The binder covers a largely helical face of its target, a bacterial HepT-like domain-containing protein, along with an adjoining loop. The surface mixes charged and polar side chains with an exposed tryptophan.

Target sequence: MNGIKVLKAQVVNELEKLKKLLAEAGDSIKRKESNINVRAGGSILHDFYTGVENIFHAIASIVDERIPSGISWHIELLNQMTLNLEGLRTPVISKETAKMLEEYLRFRHLFRKRYGFELDWNNIKKLLRKLKQVYNALERDLKAALESET

Starting binder, a 93-residue helical minibinder: SDKAQKLLAKLAMSLRQYANKEDGDDIEDALDDFAEAVDKAKSGKEKLKLEKAFFKKLIKANKKLQAKPDPSLKLVKKQIKAEIKEVKEALAQ

Backbone model:
């Protein structure tokens, strides 16, 4: 019970930070293509997914008590959130939400390994434009999942 | 062991959450490097050496982070303390 209250507080706090990134994304979309703006837009997308992972890590730690490890831990953590864990919890997010988030995880891998001039501004803008839709889907799924927890 | 590797991943992710962006990115890079090194390791003895070395890195990172405490992350700090204890126990086995 106390662990669930701590979890809910952590999720609310992280969602507030993600919401601030939505405002930055709105501003970033309006800017002209440049090396600086490509890096700034990419950083917003990178940090958004990091915040998503912080939420999933909290759930995996507190509820599942199982943390993926190994070379594929990022995608395993995402996929774990779609599982029904009998006796522990229902799925945290739908498979549809996970599919949307996977696009951002793939971009994040690219962003961490590439120079800014190798990044595609049009793809960054596309992902930035969709970010509010992704946030809303994530928030909806998380609220439903946490409401079912006692 | 698999238990130690999972606990180290858990600790690294908690430290990333506590850290500022730059330090958090470094901690994540270290976790990814650790995962790759363990995947290539050919013996349990080699994996244990990697686990202990990575734990030393995380302890050093935590010392740096706690020198500039963030009161808004008090719950994450408490979680980190418990996780360090868990890793110590797992590596002592």
């Amino acid at each position: 019970m106390n662990g669930i209250k701590v979890l809910k507080a952590q999720v609310v706090n992280e969602l507030e930070k993600l919401k601030k990134l939505l405002a930055e994304a709105g501003d970033s979309i309006k800017r002209k293509e440049s090396n600086i703006n490509v890096r700034a837009g990419g950083s917003i997308l990178h940090d958004f997914y990091t915040g998503v992972e912080n939420i999933f890590h909290a759930i995996a730690s507190i509820v599942d008590e199982r943390i993926p490890s190994g070379i594929s831990w990022h995608i395993e953590l995402l996929n774990q959130m779609t599982l029904n864990l009998e006796g522990l919890r229902t799925p945290v997010i739908s498979k549809e939400t996970a599919k949307m988030l996977e696009e951002y995880l793939r971009f994040r891998h690219l962003f961490r390994k590439r120079y800014g001039f190798e990044l595609d501004w049009n793809n960054i803008k596309k992902l930035l434009r969709k970010l509010k839709q992704v946030y809303n889907a994530l928030e909806r799924d998380l609220k439903a999942a946490l409401e079912s927890e006692t | 062991s698999d238990k130690a590797q999972k606990l180290l991943a858990k600790l690294a992710m908690s430290l990333r959450q506590y850290a500022n962006k730059e330090d958090g990115d470094d901690i994540e890079d270290a976790l990814d490097d650790f995962a790759e090194a363990v995947d290539k390791a050919k013996s349990g003895k080699e994996k244990l050496k990697l686990e202990k070395a990575f734990f030393k890195k995380l302890i050093k990172a935590n010392k740096k982070l706690q020198a500039k405490p963030d009161p808004s992350l008090k719950l994450v700090k408490k979680q980190i303390k418990a996780e360090i204890k868990e890793v110590k126990e797992a590596l002592a086995q």

All structures and binding outcomes here are computed, and none is measured. Each variant is built on and compared with the incumbent, the best design so far. Replacements are always in the binder.

## Variant 1

Problem: Met13 packs against the target's His57, Ile67 and Trp73, and Gln17 against its Asn54. Should Met13Leu + Gln17Met be considered a predicted gain-of-binding variant?

Solution: Yes, it gains predicted binding and becomes the incumbent. Leu13 keeps target His57 and Trp73 but releases Ile67. Met17 spans target Asn54 and Gln10, and binder Tyr18 now hydrogen-bonds to Gln10. This wider coverage may explain the gain, though neither replacement is tested alone.

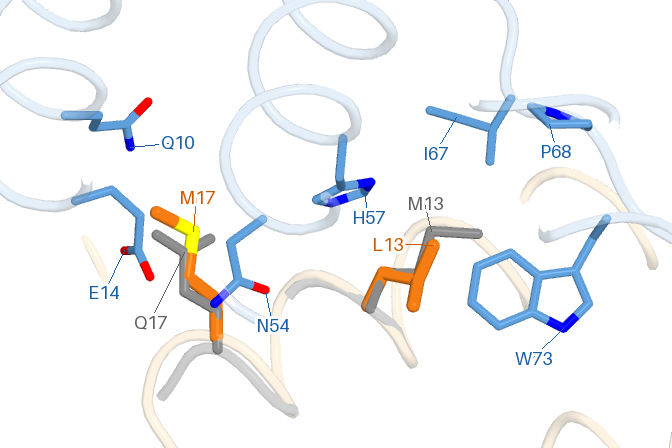
Met13Leu + Gln17Met, with old side chains gray, new ones orange, and target residues including Gln10, Asn54, His57 and Trp73 blue. Dashes in these pictures mark polar contacts in a single prediction; a bond that most other predictions lack is treated as absent in the text.

## Variant 2

Problem: Lys21 forms a salt bridge with target Asp47, and Asp29 with target Arg112. Is Lys21Ala + Asp29Lys predicted to bind worse than the incumbent?

Solution: Yes, it is worse. Ala21 makes no lasting contact, Lys29 only grazes Arg112, and binder Tyr18 loses its hydrogen bond. Removing complementary charges and placing lysine near arginine probably both cost something.

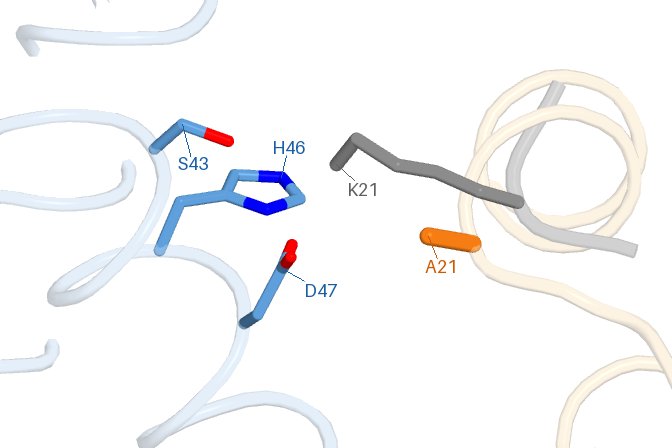
Lys21Ala beside target Ser43, His46 and Asp47.

## Variant 3

Problem: Leu13 rests on target His57 and Trp73. Along the target's loop, Lys6 brushes Ile67 and Ser69, Glu36 brushes Ile71, and Asp39 packs against Ile71. Is Lys6Tyr + Leu13Asn + Glu36Trp + Asp39Ile likely to hurt the interaction?

Solution: Yes, the predicted harm is large, and no reliable binding mode emerges. Polar asparagine may be a poor partner for the rings that leucine covers, but the other replacements could contribute.

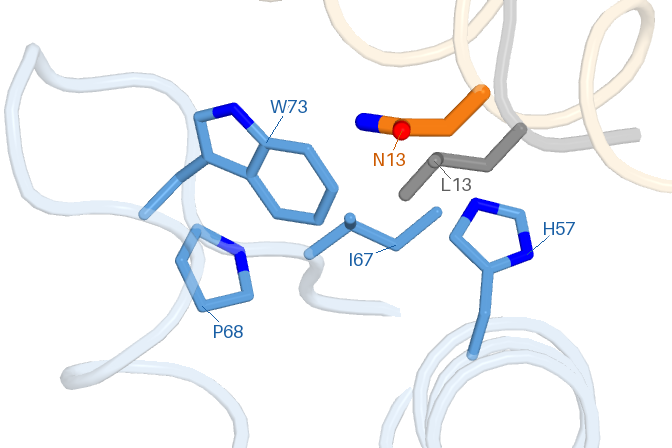
Leu13Asn with target His57, Ile67, Pro68 and Trp73.

## Variant 4

Problem: Arg16 forms a salt bridge with target Glu53 and hydrogen-bonds to Asn54. Glu28 pairs with the target's Arg108 and Arg112 and hydrogen-bonds to its His74. Does Arg16Ile + Glu28Arg gain predicted binding?

Solution: No, it loses a great deal, and the modelled placement is uncertain. Each original residue also lies near a like charge on the target, Arg16 near Arg108 and Glu28 near Glu53. Their favorable pairings apparently outweigh that repulsion.

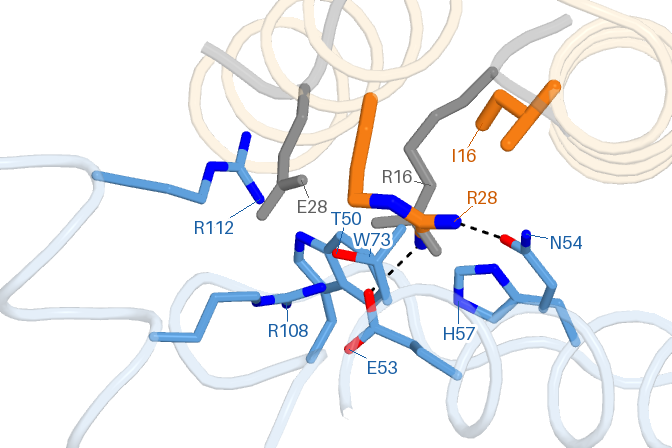
Arg16Ile + Glu28Arg among target Glu53, Asn54, Arg108 and Arg112.

## Variant 5

Problem: Leu13 and Leu31 pack against target Trp73, Ser14 hydrogen-bonds to target His57, and Arg16 engages target Glu53 and Asn54. Is Leu13Met + Ser14Asn + Arg16Met + Leu31Tyr worse in predicted binding?

Solution: Yes, far worse, with no trustworthy complex. Met13 works in the starting design, so suspicion falls more on the lost charge at 16 or the larger side chains at 14 and 31.

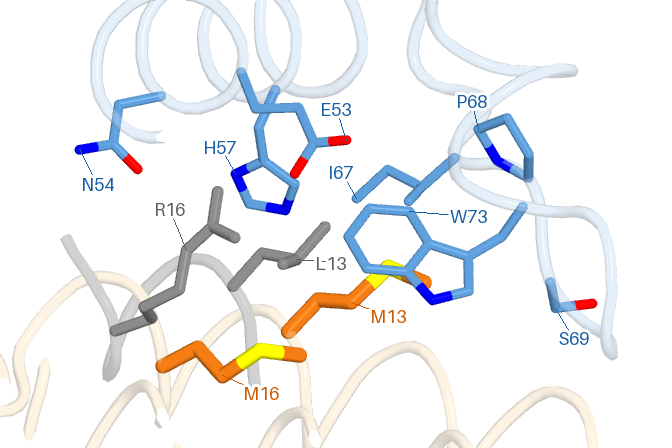
Leu13Met + Arg16Met near target Glu53, Asn54, His57 and Trp73.

## Variant 6

Problem: Glu28 engages target His74, Arg108 and Arg112, while Leu75 touches target Met1. Would Glu28Lys + Leu75Tyr be expected to hurt the interaction?

Solution: Yes, severely, and the binder cannot be placed with confidence. Lysine would bring positive charge up against the arginines, a likely cause, although Tyr75 is not cleared.

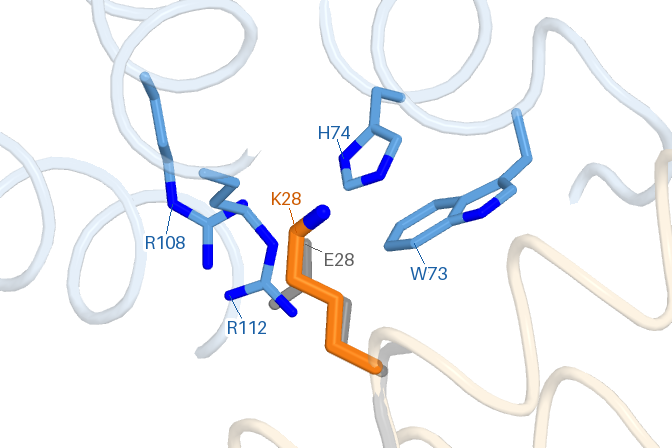
Glu28Lys, laid onto the earlier design's pose, with target Trp73, His74, Arg108 and Arg112.

## Variant 7

Problem: Leu13 and Leu31 flank target Trp73. Glu28 pairs with target Arg108 and Arg112, and Asp29 with Arg112. Does Leu13Phe + Glu28Gln + Asp29Trp + Leu31Met count as a predicted gain?

Solution: No, it is a large loss, without a dependable structure. Glutamine keeps glutamate's shape but not its charge, and tryptophan removes the neighboring acid. That may leave the arginines unpartnered, while Phe13 could crowd Trp73.

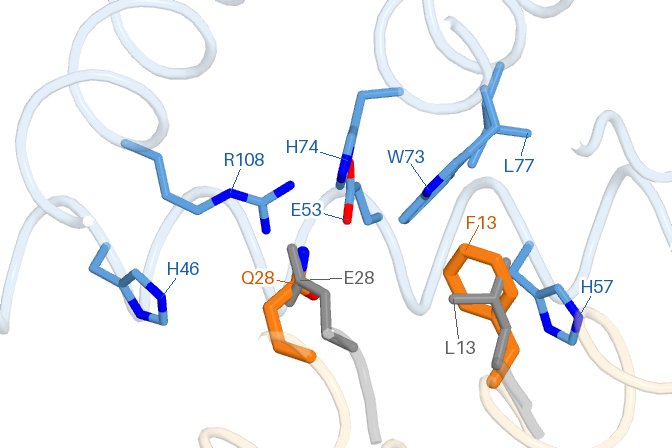
Leu13Phe + Glu28Gln with target His57, Trp73, His74 and Arg108.

## Variant 8

Problem: Gln5 grazes target Ser69. Asp25 holds target Arg112 through a salt bridge and a backbone hydrogen bond. Is Gln5Asp + Asp25Gln predicted to bind worse than the incumbent?

Solution: No, it is about equivalent, and the incumbent stays. Asp5 still grazes Ser69. Gln25 leaves Arg112 to pack against target His46, and binder Lys21 gains a hydrogen bond to target Ser43. These contacts may compensate, and the binder's Glu28 and Asp29 remain to serve Arg112.

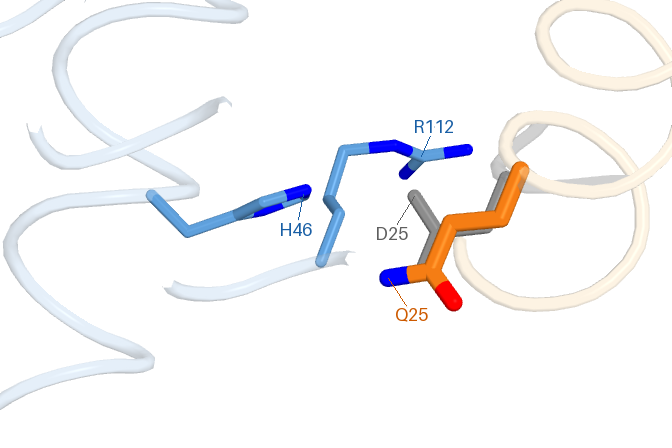
Asp25Gln with target His46 and Arg112.

## Variant 9

Problem: Leu31 packs against target Trp73, and Asp32 hydrogen-bonds to target Trp73 and His74. Is Leu31Lys + Asp32Ser likely to hurt the interaction?

Solution: Yes, predicted binding weakens. Lys31 still lies against Trp73, and binder Glu28 now touches it too, but Ser32 hardly reaches it. Losing aspartate's hydrogen bonds to the ring side chains is a plausible cause.

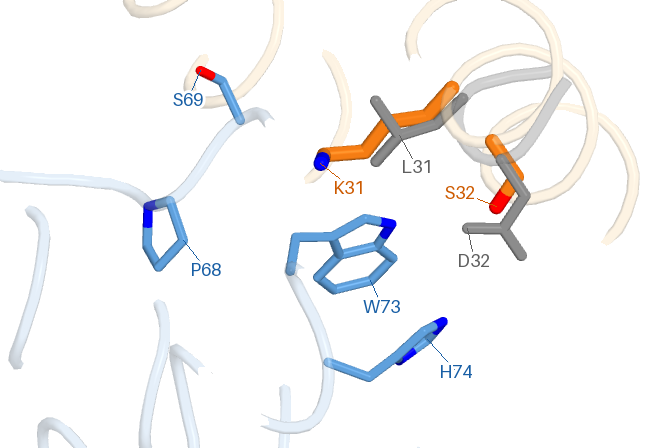
Leu31Lys + Asp32Ser beside target Pro68, Ser69, Trp73 and His74.

## Variant 10

Problem: Met17 lies across target Gln10 and Asn54, and Glu28 engages target His74, Arg108 and Arg112. Should Met17Phe + Glu28Ala be considered a predicted gain-of-binding variant?

Solution: No, it loses heavily and yields no convincing complex. Alanine adds no repulsion, so simply lacking the acid at 28 may be enough, unless the rigid Phe17 is responsible.

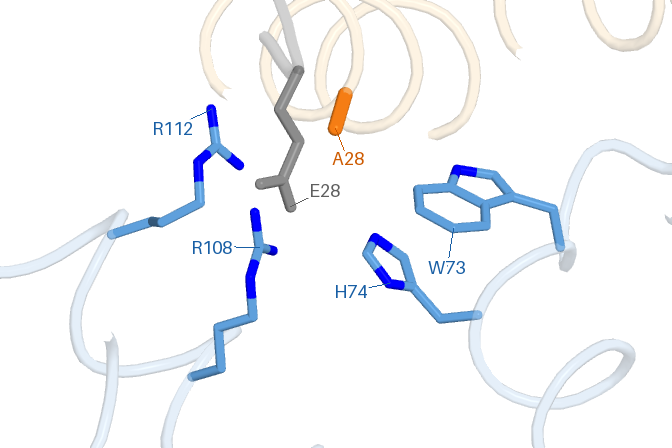
Glu28Ala with target Trp73, His74, Arg108 and Arg112.

## Variant 11

Problem: On the target, Lys10 packs against His57 and Ile67, Arg16 engages Glu53 and Asn54, Tyr18 hydrogen-bonds to Gln10, and Ala35 sits against Gly70 and Ile71. Is Lys10Tyr + Arg16Asn + Tyr18Asp + Ala35Val worse in predicted binding?

Solution: Yes, much worse, and its position on the target is unresolved. Arg16 is again missing, which suggests that its reach and charge matter, but every replacement here alters a contact.

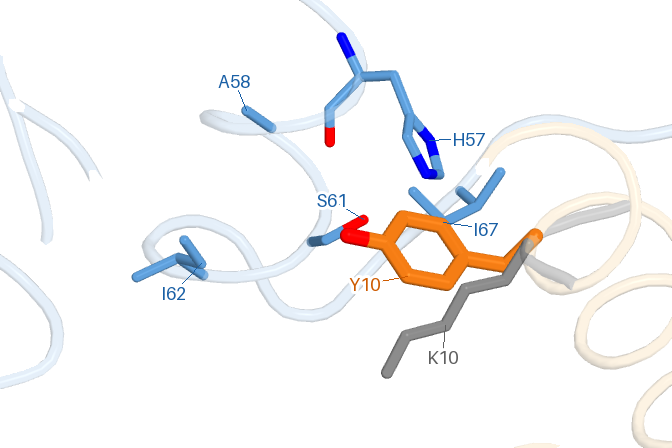
Lys10Tyr, laid onto the earlier design's pose, near target His57, Ser61 and Ile67.

## Variant 12

Problem: Asp25 and Asp29 pair with target Arg112, Leu31 packs against target Trp73, and Glu36 brushes target Ile71. Would Asp25Ser + Asp29Glu + Leu31Ile + Glu36Pro be expected to hurt the interaction?

Solution: Yes, greatly. Ile31 and Pro36 pack against Trp73 and Ile71 respectively, but Ser25 and Glu29 only skim Arg112, and binder Asp32 loses its hydrogen bond to target His74. Charge alone seems insufficient at 29, and proline may distort the binder's second helix.

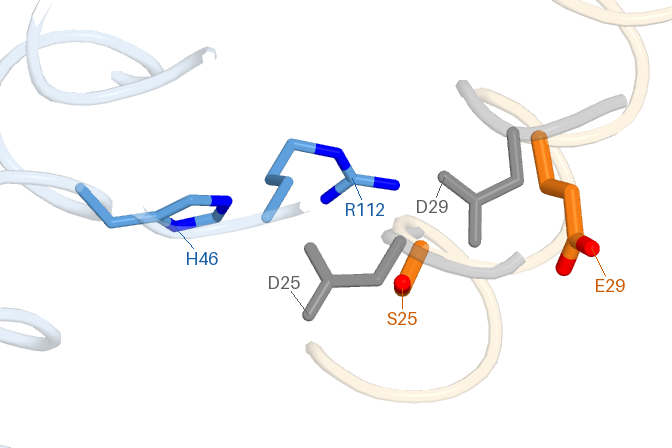
Asp25Ser + Asp29Glu with target His46 and Arg112.

## Variant 13

Problem: Met17 covers target Gln10 and Asn54, Asp25 and Asp29 pair with target Arg112, and Glu36 grazes target Ile71. Does Met17Phe + Asp25Gln + Asp29Glu + Glu36Ile gain predicted binding?

Solution: No, it loses sharply, with no credible binding mode. Gln25 is tolerated in variant 8, but perhaps only while Asp29 remains. Phe17 and Glu29 each recur from earlier large losses, so blame cannot be assigned.

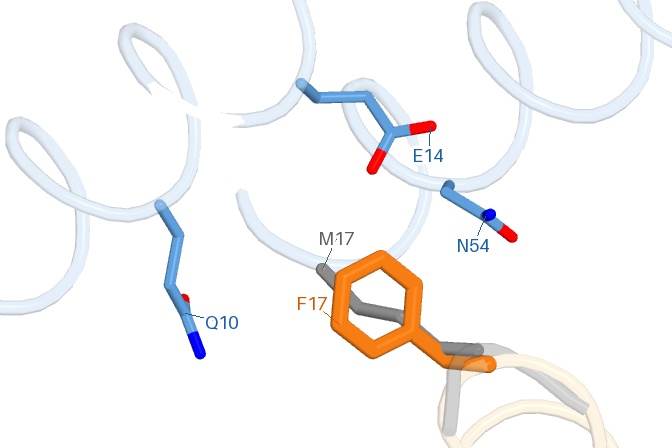
Met17Phe with target Gln10, Glu14 and Asn54.

## Variant 14

Problem: Ser14 hydrogen-bonds to target His57, while Glu22, Val38 and Gln79 have no lasting target contact. Is Ser14Thr + Glu22Lys + Val38Met + Gln79Leu predicted to bind worse than the incumbent?

Solution: No, it is better and becomes the incumbent. Thr14 retains the hydrogen bonding, the other new residues stay off the target, and binder Gln5 gains a hydrogen bond to the backbone of target Ser69. The contacts explain little here; subtle changes in the binder's own packing may contribute.

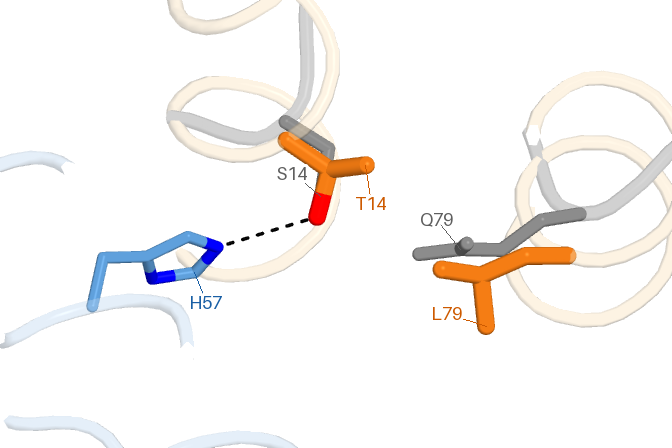
Ser14Thr + Gln79Leu, with target His57.

## Variant 15

Problem: Thr14 hydrogen-bonds to target His57, and Asp33 has no steady partner. Ala35 packs against target Gly70 and Ile71, and Asp39 against Ile71. Is Thr14Lys + Asp33Glu + Ala35Asn + Asp39Ala likely to hurt the interaction?

Solution: Yes, predicted binding falls steeply. Asn35 adds a hydrogen bond to the Gly70 backbone and Ala39 still meets Ile71, but Lys14 scarcely contacts His57. Binder Gln5 and Asp32 lose their hydrogen bonds to target Ser69 and Trp73 respectively. Longer side chains at 14 and 35 may unseat the binder.

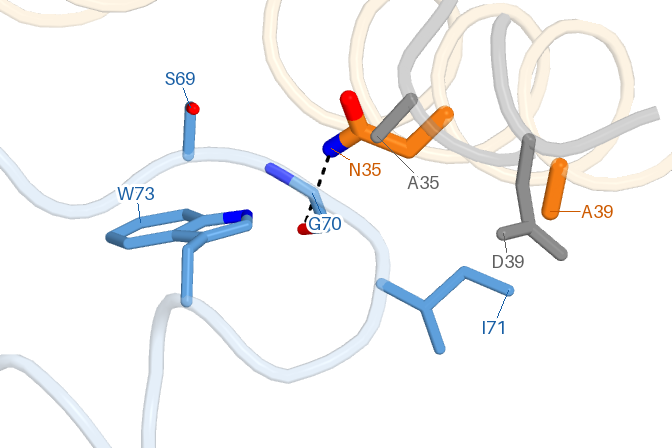
Ala35Asn + Asp39Ala beside target Ser69, Gly70, Ile71 and Trp73.

## Variant 16

Problem: Asp25 pairs with target Arg112, and Asp39 rests on target Ile71. Does Asp25Tyr + Asp39Ile count as a predicted gain?

Solution: No, it is a large loss. Ile39 keeps the Ile71 contact. Tyr25 packs against target His46 and Arg112 and keeps the backbone hydrogen bond, but forms no salt bridge. Binder Lys21 stops packing against target Asp47, and binder Asp32 loses its bond to target His74. Since uncharged glutamine is tolerated at 25, the ring's bulk is a likelier cause than the missing charge.

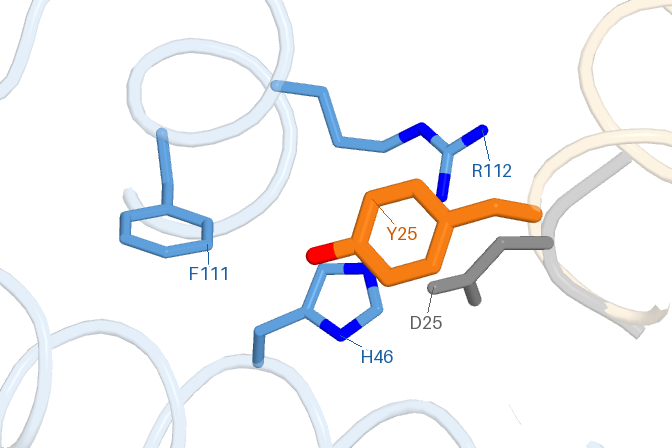
Asp25Tyr with target His46, Phe111 and Arg112.

## Variant 17

Problem: Asp25 pairs with target Arg112, and Leu31 packs against target Trp73. Is Asp25Tyr + Leu31Arg worse in predicted binding?

Solution: Yes, far worse. Arg31 keeps Trp73 and hydrogen-bonds to the backbone of target Pro68. Tyr25 sits as before, the same Lys21 and Asp32 contacts disappear, and binder Gln5 releases target Ser69. The repeated pattern points toward Tyr25, although it is never tested alone.

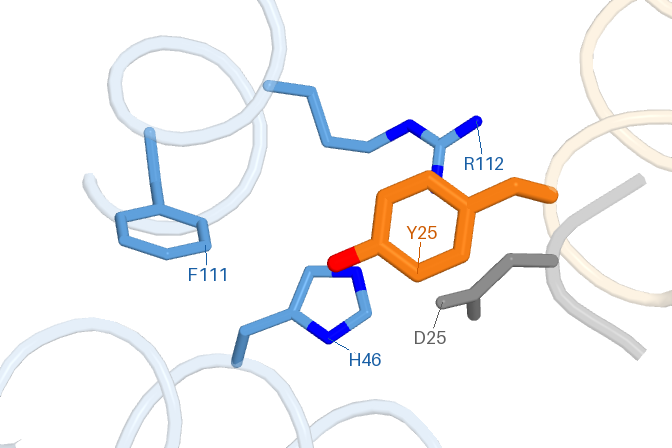
Asp25Tyr beside target His46, Phe111 and Arg112.

## The final design

Variant 14 is the best overall, with a confidently modelled interface and better predicted binding than the start. It carries Met13Leu + Ser14Thr + Gln17Met + Glu22Lys + Val38Met + Gln79Leu.

Final sequence: SDKAQKLLAKLALTLRMYANKKDGDDIEDALDDFAEAMDKAKSGKEKLKLEKAFFKKLIKANKKLQAKPDPSLKLVKKLIKAEIKEVKEALAQ

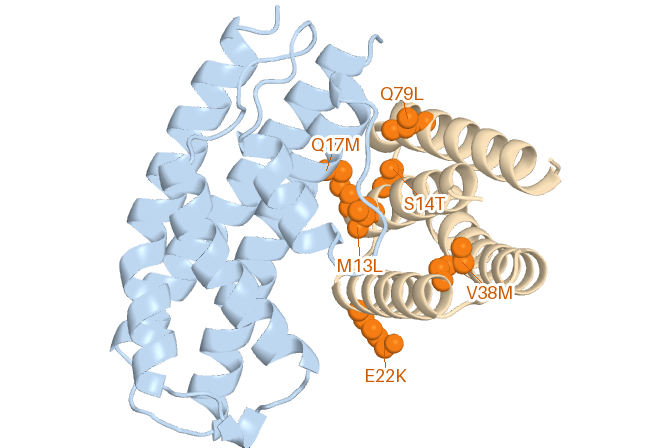
The final complex, with the target pale blue, the binder pale orange, and side chains that differ from the start as orange spheres.

## What this target wants

Because replacements always come in groups, individual preferences are inferences. The predictions favor complementary charges: binder Glu28 and Asp29 facing the target's Arg108 and Arg112 patch, Arg16 facing its Glu53, and Lys21 facing its Asp47. Every variant that replaces Arg16 or Glu28 fares far worse.

Around the target's His57, Trp73 and His74, they favor leucine at binder positions 13 and 31, a small hydroxyl side chain at 14, and hydrogen-bonding aspartate at 32. Flexible Met17 and neighboring Tyr18 suit target Gln10, and small Ala35 suits the loop at target Gly70. Position 25 accepts aspartate or glutamine.

They disfavor positive charge at 28 or 29, aromatic rings at 17 or 25, proline within the second helix, and new contacts gained at the expense of Asp32's hydrogen bonds.